# A minibinder against a Micromonosporaceae sensory transduction regulator

The surface covered by the binder ran from a target helix, across two loops, to a strand bearing a tryptophan. It offered both hydrophobic side chains and exposed backbone groups. The target was a sensory transduction regulator from Micromonosporaceae, possibly a single domain of it, and the binder was a helical protein of 66 residues. All structures and binding effects described here came from prediction, and none was measured.

Target sequence: MRAEWRTLCAADDMRVRGKRITVSFANERSHDVQVLDEGDSYLLTAVVAEADDLDPGQDAARAAWRRNRHSSLVGFRIDEEGRLIAQAWTPKDGLTPEAFHTLVRTVAREADRYEFWLTGSDDR

Starting binder: QFTAQLKMIKIGNAVKFFPENSASKESYELAAEKGDEFLKENGDHPAKKTFQKALDKLKEEIKKLQ

The two are predicted to dock like this:
């Protein structure tokens, strides 16, 4: 269902701008999820932390690996720019609005939670 | 369909999240077995071809792990 992935975002907590979905939470918090079209599938990504926000002495890659062992809808990785990325993948064929909403919300929520933990514990 | 789609996504994400850490070869082989099992049980799923392609790629990566 290639032409209408924007229609899959028809929900009160989502606003689409280009390839980006802004997911809104309570108390005016939000997180952006980027949609990358890979042809037969979508890759959904959200930035959890920029490289400058990660302590060079911390092993962010090992922490991401530990989270990935949970077999969740969302995985974490360090990208080429050193950013901590929350990521999910889905084939396009058979994708329903319900599955897409769940996936987008999960990516946004997990990225926001992880970002909160990183900034909260580092700044106190 | 919804539940089957989410199960497929979870398996695919497990495959894609070990690029930098050598998780044991056994864990990748388990993910491949789960993927094969999913396709066997859901052989008429609309995303079968796309999932099979991802699963085949995982199996090629497993061959490189030793």

Each mutant was built on the best design so far, the incumbent, and compared with it.

## The first and third helices

Phe51Tyr added a hydroxyl to a ring in the binder's third helix that rested against target Trp89. The mutant was a poorer predicted binder and was set aside. Its position on the target could not be modelled reliably, so the reason remained uncertain, though a hydroxyl can be costly to bury without a hydrogen-bond partner.

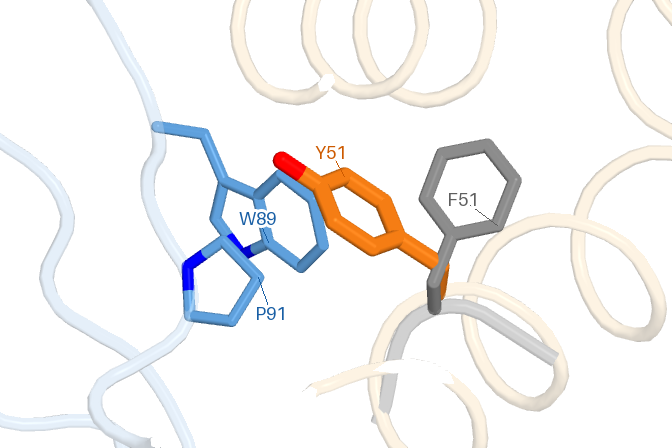
Phe51Tyr beside target Trp89 and Pro91, with the old side chain gray, the new one orange and target residues blue. Here and below, any dashes link polar atoms that lie close in one sampled model; the discussion ignores those that don't recur across predictions.

Gln1Met, Phe17Leu, Pro46Ala and Ala47Leu came together. The binder's Gln1 had no lasting contact, and its first-helix Phe17 touched target Gln87. In the binder loop before the third helix, Pro46 met target Asp93 and Gly94, and Ala47 met Pro91 and Asp93. Predicted affinity decreased sharply. No dependable complex emerged, and the loss could not be assigned to any one change.

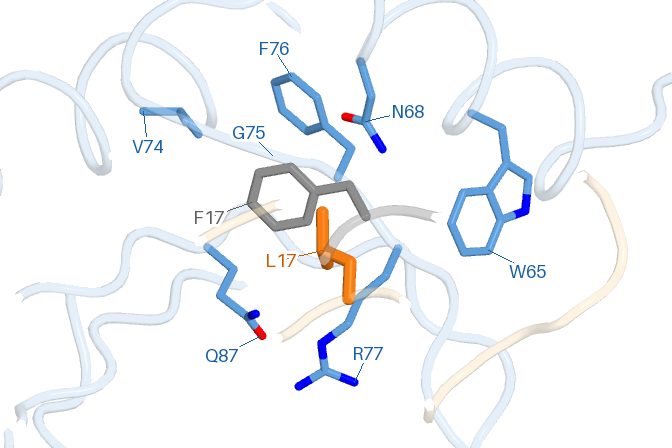
Phe17Leu with nearby target residues, including Phe76, Arg77 and Gln87.

Ile9Leu was paired with Thr50Lys. The binder's Ile9 sat among target Leu73, Thr90 and Leu103, while its Thr50 lay against Asp40, Trp89 and Pro91. The pair ranked far lower, with no well-defined binding mode. Leucine branches differently from isoleucine and lysine is much longer than threonine, so either might have spoiled a close fit.

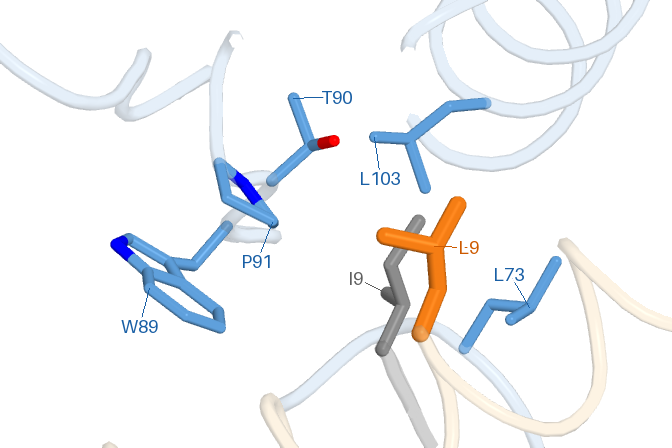
Ile9Leu among target Leu73, Thr90 and Leu103.

Another mutant combined Phe2Asn, Asn13Glu, Phe17Thr and Ala47Asp. The binder's Phe2 covered target Glu98, Ala99 and Thr102, and its Asn13 hydrogen-bonded to the backbone of target Leu73 and Trp89. Phe17 and Ala47 still met target Gln87 and the Pro91 loop, respectively. The set was predicted to be strongly deleterious, and its placement was uncertain. Lost aromatic surface, the loss of an amide hydrogen-bond donor and a new acid near target Asp93 were all plausible causes.

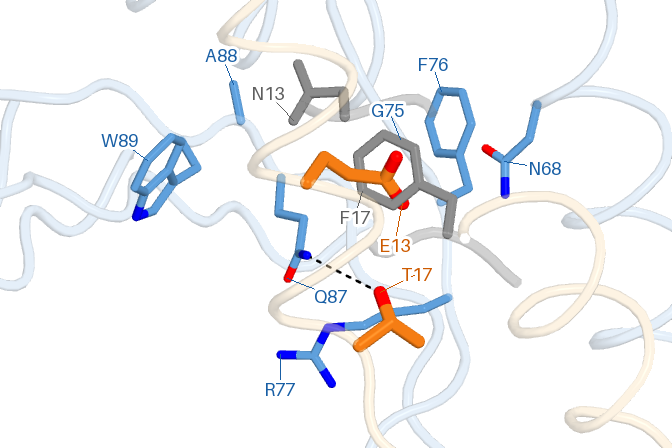
Asn13Glu and Phe17Thr near target Gln87, Ala88 and Trp89.

Phe2Tyr and Lys16Tyr altered both ends of the binder's first helix, where Phe2 lay on the target helix around Ala99 and Lys16 leaned on target Trp89. This mutant ranked lower. Without a trustworthy model of the complex, the added hydroxyl at one site could not be weighed against the lost charge at the other.

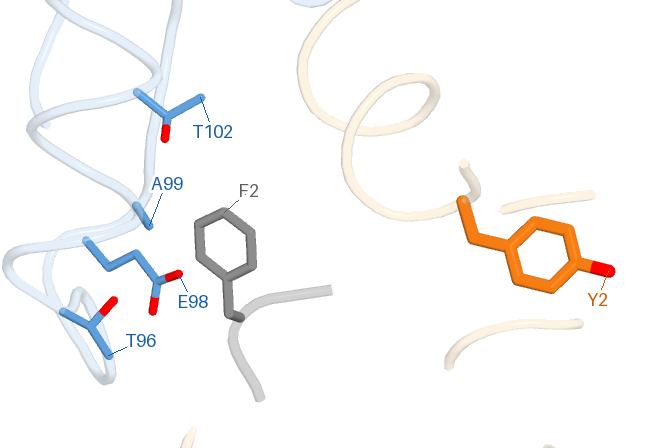
Phe2Tyr, laid onto the earlier design's pose, near target Glu98, Ala99 and Thr102.

Lys10Arg came with Ala47Phe. The binder's Lys10 touched target Ser72 and Leu73, and its Ala47 adjoined target Pro91 and Asp93. Predicted affinity decreased, and the binder could not be placed with confidence. A phenyl ring may have been too large for the alanine's space, but the changes were not separated.

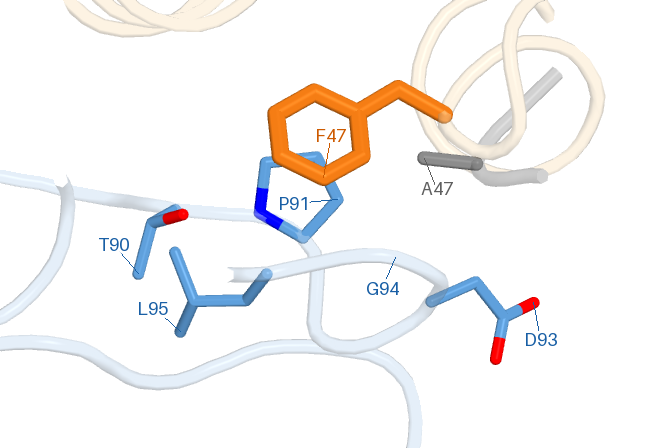
Ala47Phe beside target Pro91, Asp93 and Gly94.

## The loop after the first helix

Ser22Arg lengthened a binder loop residue that had no consistent target contact. It was predicted to be neutral and was not kept. Arg22 reached target Trp65, binder Glu20 met target Arg77, and binder Asn21 hydrogen-bonded to target Trp65 and Asn68. These additions did not explain why the ranking stood still.

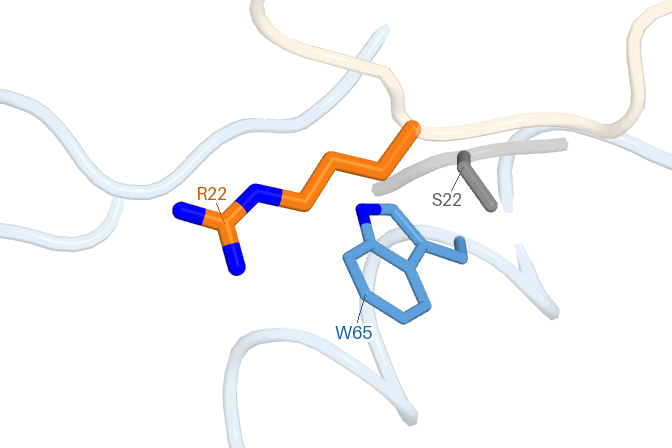
Ser22Arg near target Trp65, with the old binder laid onto the new pose.

Next door, Asn21Tyr replaced a binder residue that only grazed target Trp65. Predicted affinity was essentially unchanged, and the starting design remained the incumbent. The tyrosine found no steady partner, suggesting that the exchange took little from the interface and added little.

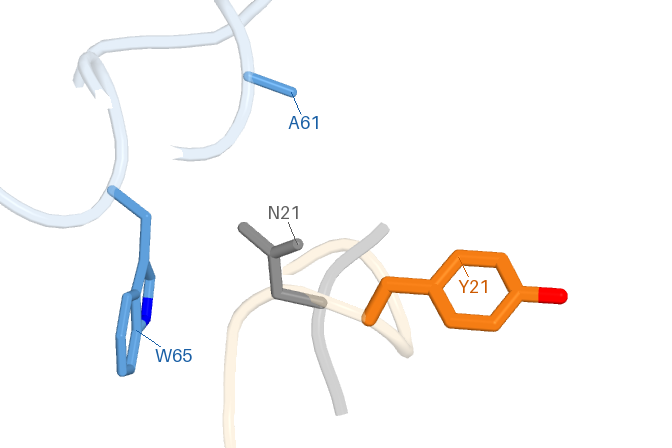
Asn21Tyr near target Ala61 and Trp65.

## The first helix and its flanking residues

Gln5Arg, Lys10Arg, Glu20Gln and Ala23Leu were introduced together. In the binder's first helix, Gln5 touched target Leu95, and Lys10 touched Ser72 and Leu73. In the following loop, Glu20 had no regular partner and Ala23 brushed target Trp65. The mutant was a far better predicted binder and became the incumbent, carrying all four changes forward.

Arg5 kept the contact with target Leu95 and hydrogen-bonded to Thr90 and the backbone of Pro91, Asp93 and Gly94. Arginine's long arm and spread of hydrogen-bond donors seemed well suited to this loop's carbonyls. Arg10 retained the lysine's partners, Gln20 met target Arg77, and Leu23 met target Asn68. Binder Asn13 and Asn21 gained hydrogen bonds to target Ser72 and Asn68, respectively, while binder Ala47 lost touch with Asp93. The Arg5 network was an attractive explanation, although no change was isolated.

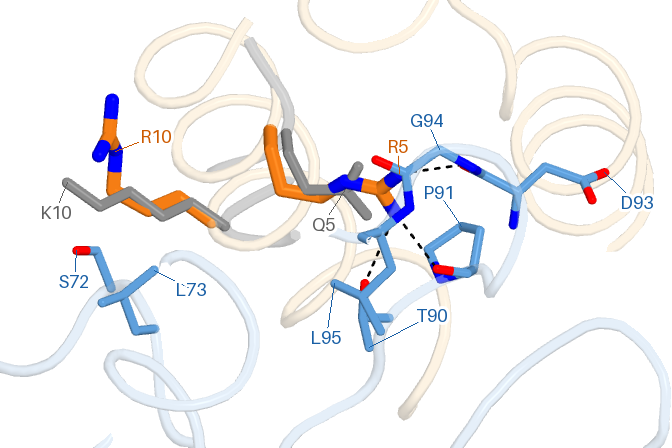
Gln5Arg and Lys10Arg with target Ser72, Leu73, Thr90 and the loop from Pro91 to Leu95.

Arg5Lys, Lys16Leu, Asn21Phe and Leu23Val followed. In the incumbent, Arg5 held the target's Pro91 loop, Lys16 formed a salt bridge with target Glu38 while touching Trp89, and Asn21 and Leu23 both met target Asn68. The combination ranked far lower and yielded no reliable complex. Leucine could not have kept the salt bridge, and lysine offered fewer donors than arginine, so several causes were possible.

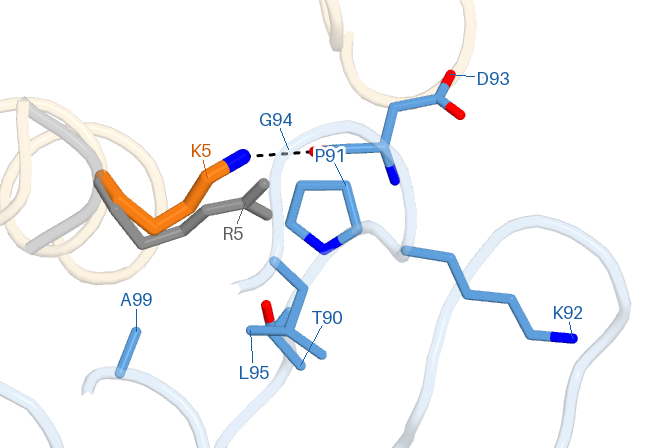
Arg5Lys beside target Thr90, Pro91, Asp93 and Gly94.

Phe17Ile stood alone. The binder's ring now nestled among target Leu43, Gln87, Ala88 and Trp89. Predicted affinity decreased steeply. Ile17 touched target Asn68 and Gly75 instead, and along the same binder helix Leu6 lost target Thr102, Arg10 lost Leu73, and Asn13 lost its bond to Ser72. A broad, flat ring apparently seated the helix in a way that a shorter, branched side chain could not.

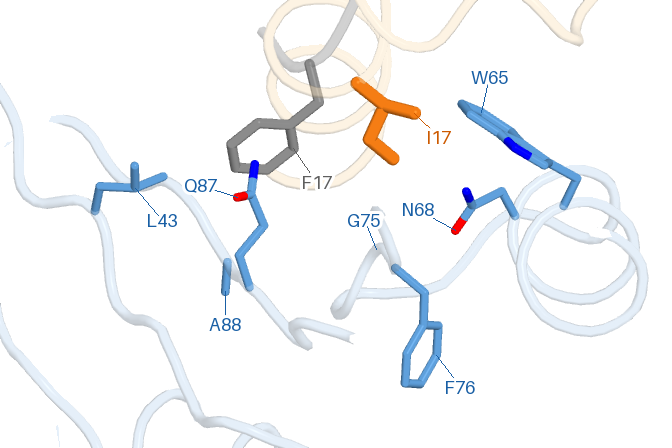
Phe17Ile among target Leu43, Asn68, Gly75, Gln87 and Ala88.

Arg5Val and Leu23Gln replaced the binder's hydrogen-bonding link to the target's Pro91 loop and its leucine against target Asn68. Together they were predicted to be highly deleterious. Val5 only skimmed target Ala99, and Gln23 lay against Trp65. Binder Asn21 and Ser22 lost backbone hydrogen bonds to target Asn68 and Trp65, and binder Asn13 traded target Ser72 for Trp89. Valine's side chain cannot donate hydrogen bonds, a likely cost, but the disturbed binder loop may also have mattered.

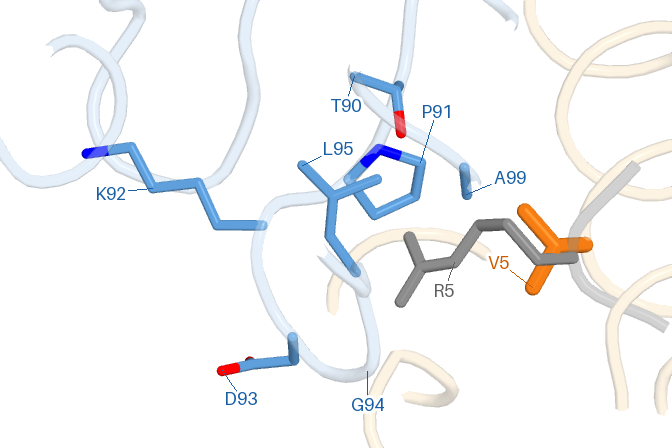
Arg5Val near target Pro91, Leu95 and Ala99.

Leu6Met was combined with Ser27Met. The binder's Leu6 lay between target Leu73 and Thr102, while Ser27, in its second helix, made no lasting contact. This mutant was a better predicted binder, and both changes entered the incumbent. Met6 kept target Leu73 and exchanged Thr102 for Ala99, while Met27 reached Arg69. A flexible hydrophobic chain might have fitted better at the first site, added coverage at the second, or done both.

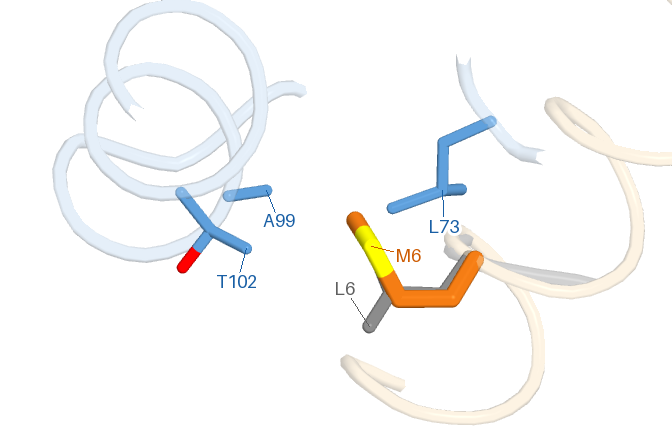
Leu6Met among target Leu73, Ala99 and Thr102.

## Contacts with Trp65, Trp89 and the Pro91 loop

Arg5Tyr put an aromatic ring where the binder's arginine bonded to target Thr90 and the backbone of Pro91, Asp93 and Gly94. The mutant ranked far lower. Tyr5 still bonded to target Thr90 and Pro91 and touched Leu95 and Ala99, but the bonds to Asp93 and Gly94 were gone. Binder Asn13 also exchanged target Ser72 and Val74 for Trp89. A hydroxyl seemed able to replace only part of arginine's network, and the added packing evidently did not compensate.

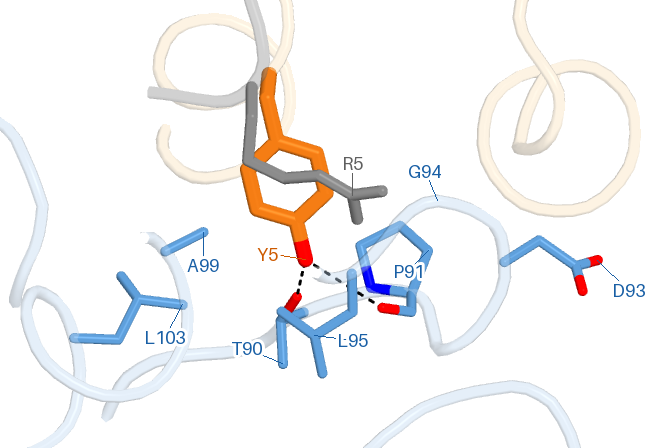
Arg5Tyr with target Thr90, Pro91, Leu95 and Ala99.

Ser22Arg was tried in the current background, where the binder's serine lay just within reach of target Trp65. Predicted affinity increased, and the change was carried forward. Arg22 rested against the tryptophan, whose ring can favorably accommodate a flat, positively charged group. The same contact had brought no benefit in the starting design, so its value probably depended on the intervening changes, perhaps those at nearby binder positions 20, 23 and 27.

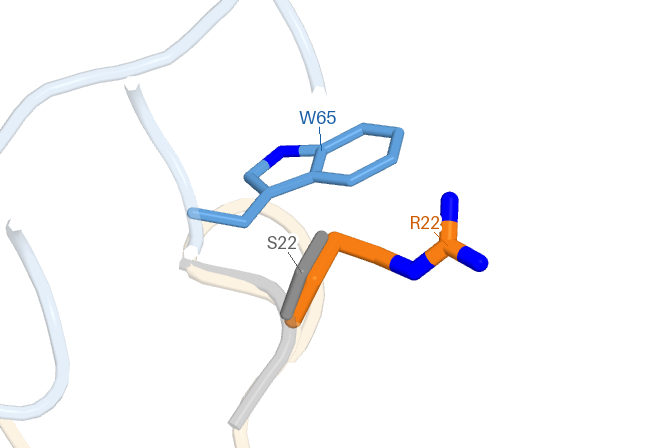
Ser22Arg beside target Trp65.

Arg5Lys, Lys16Arg, Phe17Ile and Pro46Ser made up another mutant. The binder's Arg5 and Pro46 both met the target's Pro91 loop, Lys16 paired with target Glu38, and Phe17 sat between target Leu43 and Trp89. The result was a much poorer predicted binder with no settled position. Phe17Ile had been damaging alone and might have sufficed here, so little could be inferred about the other changes.

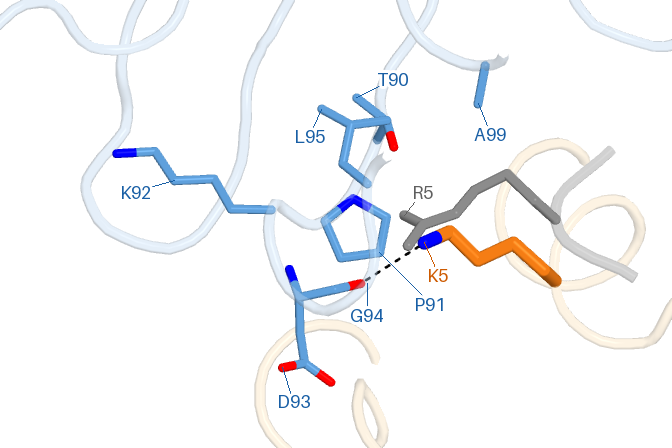
Arg5Lys near target Thr90 and the loop from Pro91 to Leu95.

Arg5Glu reversed the charge of the binder residue bonded to target Thr90 and the adjoining loop. It was predicted to be severely deleterious. Glu5 made only glancing contact with target Gly94, Thr96 and Ala99. Binder Arg10 lost target Leu73, and binder Asn13 lost its bonds to Ser72 and Val74. A carboxylate cannot donate to backbone carbonyls and may have been repelled by target Asp93, consistent with a site that favored donors.

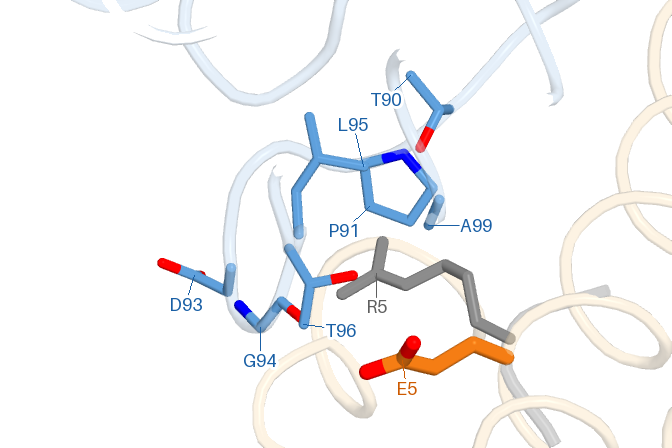
Arg5Glu near target Asp93, Gly94, Thr96 and Ala99.

Gly12Arg added a long side chain where the binder's first helix passed lightly over target Trp89. Predicted affinity decreased greatly. Arg12 did lie against the tryptophan, and binder Met6 and Ile9 gained contacts. However, binder Lys16 lost both Trp89 and its salt bridge to Glu38, and binder Asn13 lost its bond to target Val74. The arginine probably crowded an already occupied space, displacing more useful interactions than it supplied.

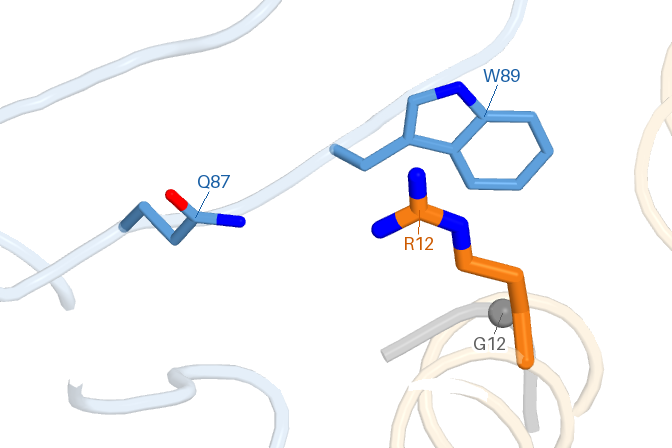
Gly12Arg beside target Gln87 and Trp89.

Arg5Gln, Gln20Glu, Leu23Val and Phe51Tyr were made together. The binder's Arg5 bonded to the target's Pro91 loop, Gln20 touched Arg77, Leu23 lay on Asn68 and Arg69, and Phe51 met Trp89. The mutant ranked far lower and could not be positioned reliably. Reverting to Gln5 presumably gave up the arginine's network, and Phe51Tyr had already been unfavorable alone, but their shares were unknown.

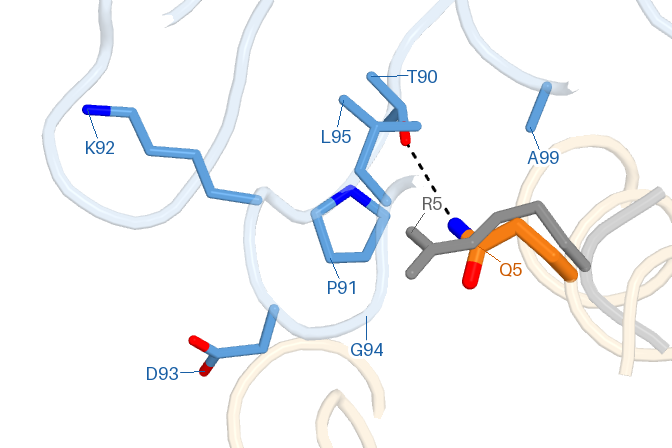
Arg5Gln near target Thr90, Pro91, Asp93 and Leu95.

## The overall interface

The best design carried Gln5Arg, Leu6Met, Lys10Arg, Glu20Gln, Ser22Arg, Ala23Leu and Ser27Met. It was a far better predicted binder than the start, and its interface was modelled with confidence.

Final binder: QFTARMKMIRIGNAVKFFPQNRLSKEMYELAAEKGDEFLKENGDHPAKKTFQKALDKLKEEIKKLQ

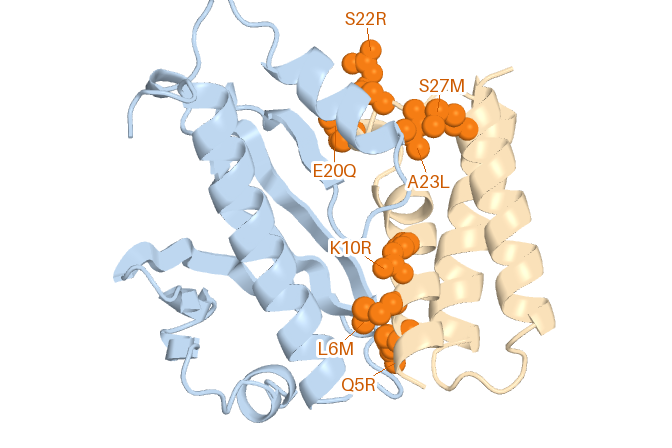
The final complex, with the target pale blue, the binder pale orange and side chains that differ from the start as orange spheres.

The predictions most clearly favored arginine at binder position 5, donating hydrogen bonds to target Thr90 and the Pro91 loop, and phenylalanine at 17, seated among target Leu43, Gln87, Ala88 and Trp89. Around target Trp89 they preferred glycine to arginine at binder position 12 and phenylalanine to tyrosine at 51.

Other preferences rested on modelled contacts and combined changes. The binder's hydrophobic Phe2, Met6 and Ile9 covered the target patch around Leu73, Ala99 and Leu103. Its Asn13 offered an amide to the backbone of target Ser72 and Val74, with Arg10 alongside, and its Lys16 supplied a positive charge to target Glu38. Longer side chains at binder positions 22, 23 and 27 extended the interface over target Trp65, Asn68 and Arg69, though only Arg22 showed a predicted benefit as a single change, and only in the improved background.

The predictions argued against tyrosine or an acid at binder position 5, a smaller branched residue at 17, and added bulk at 12. More tentatively, they favored keeping binder positions 47 and 50 compact beside target Pro91.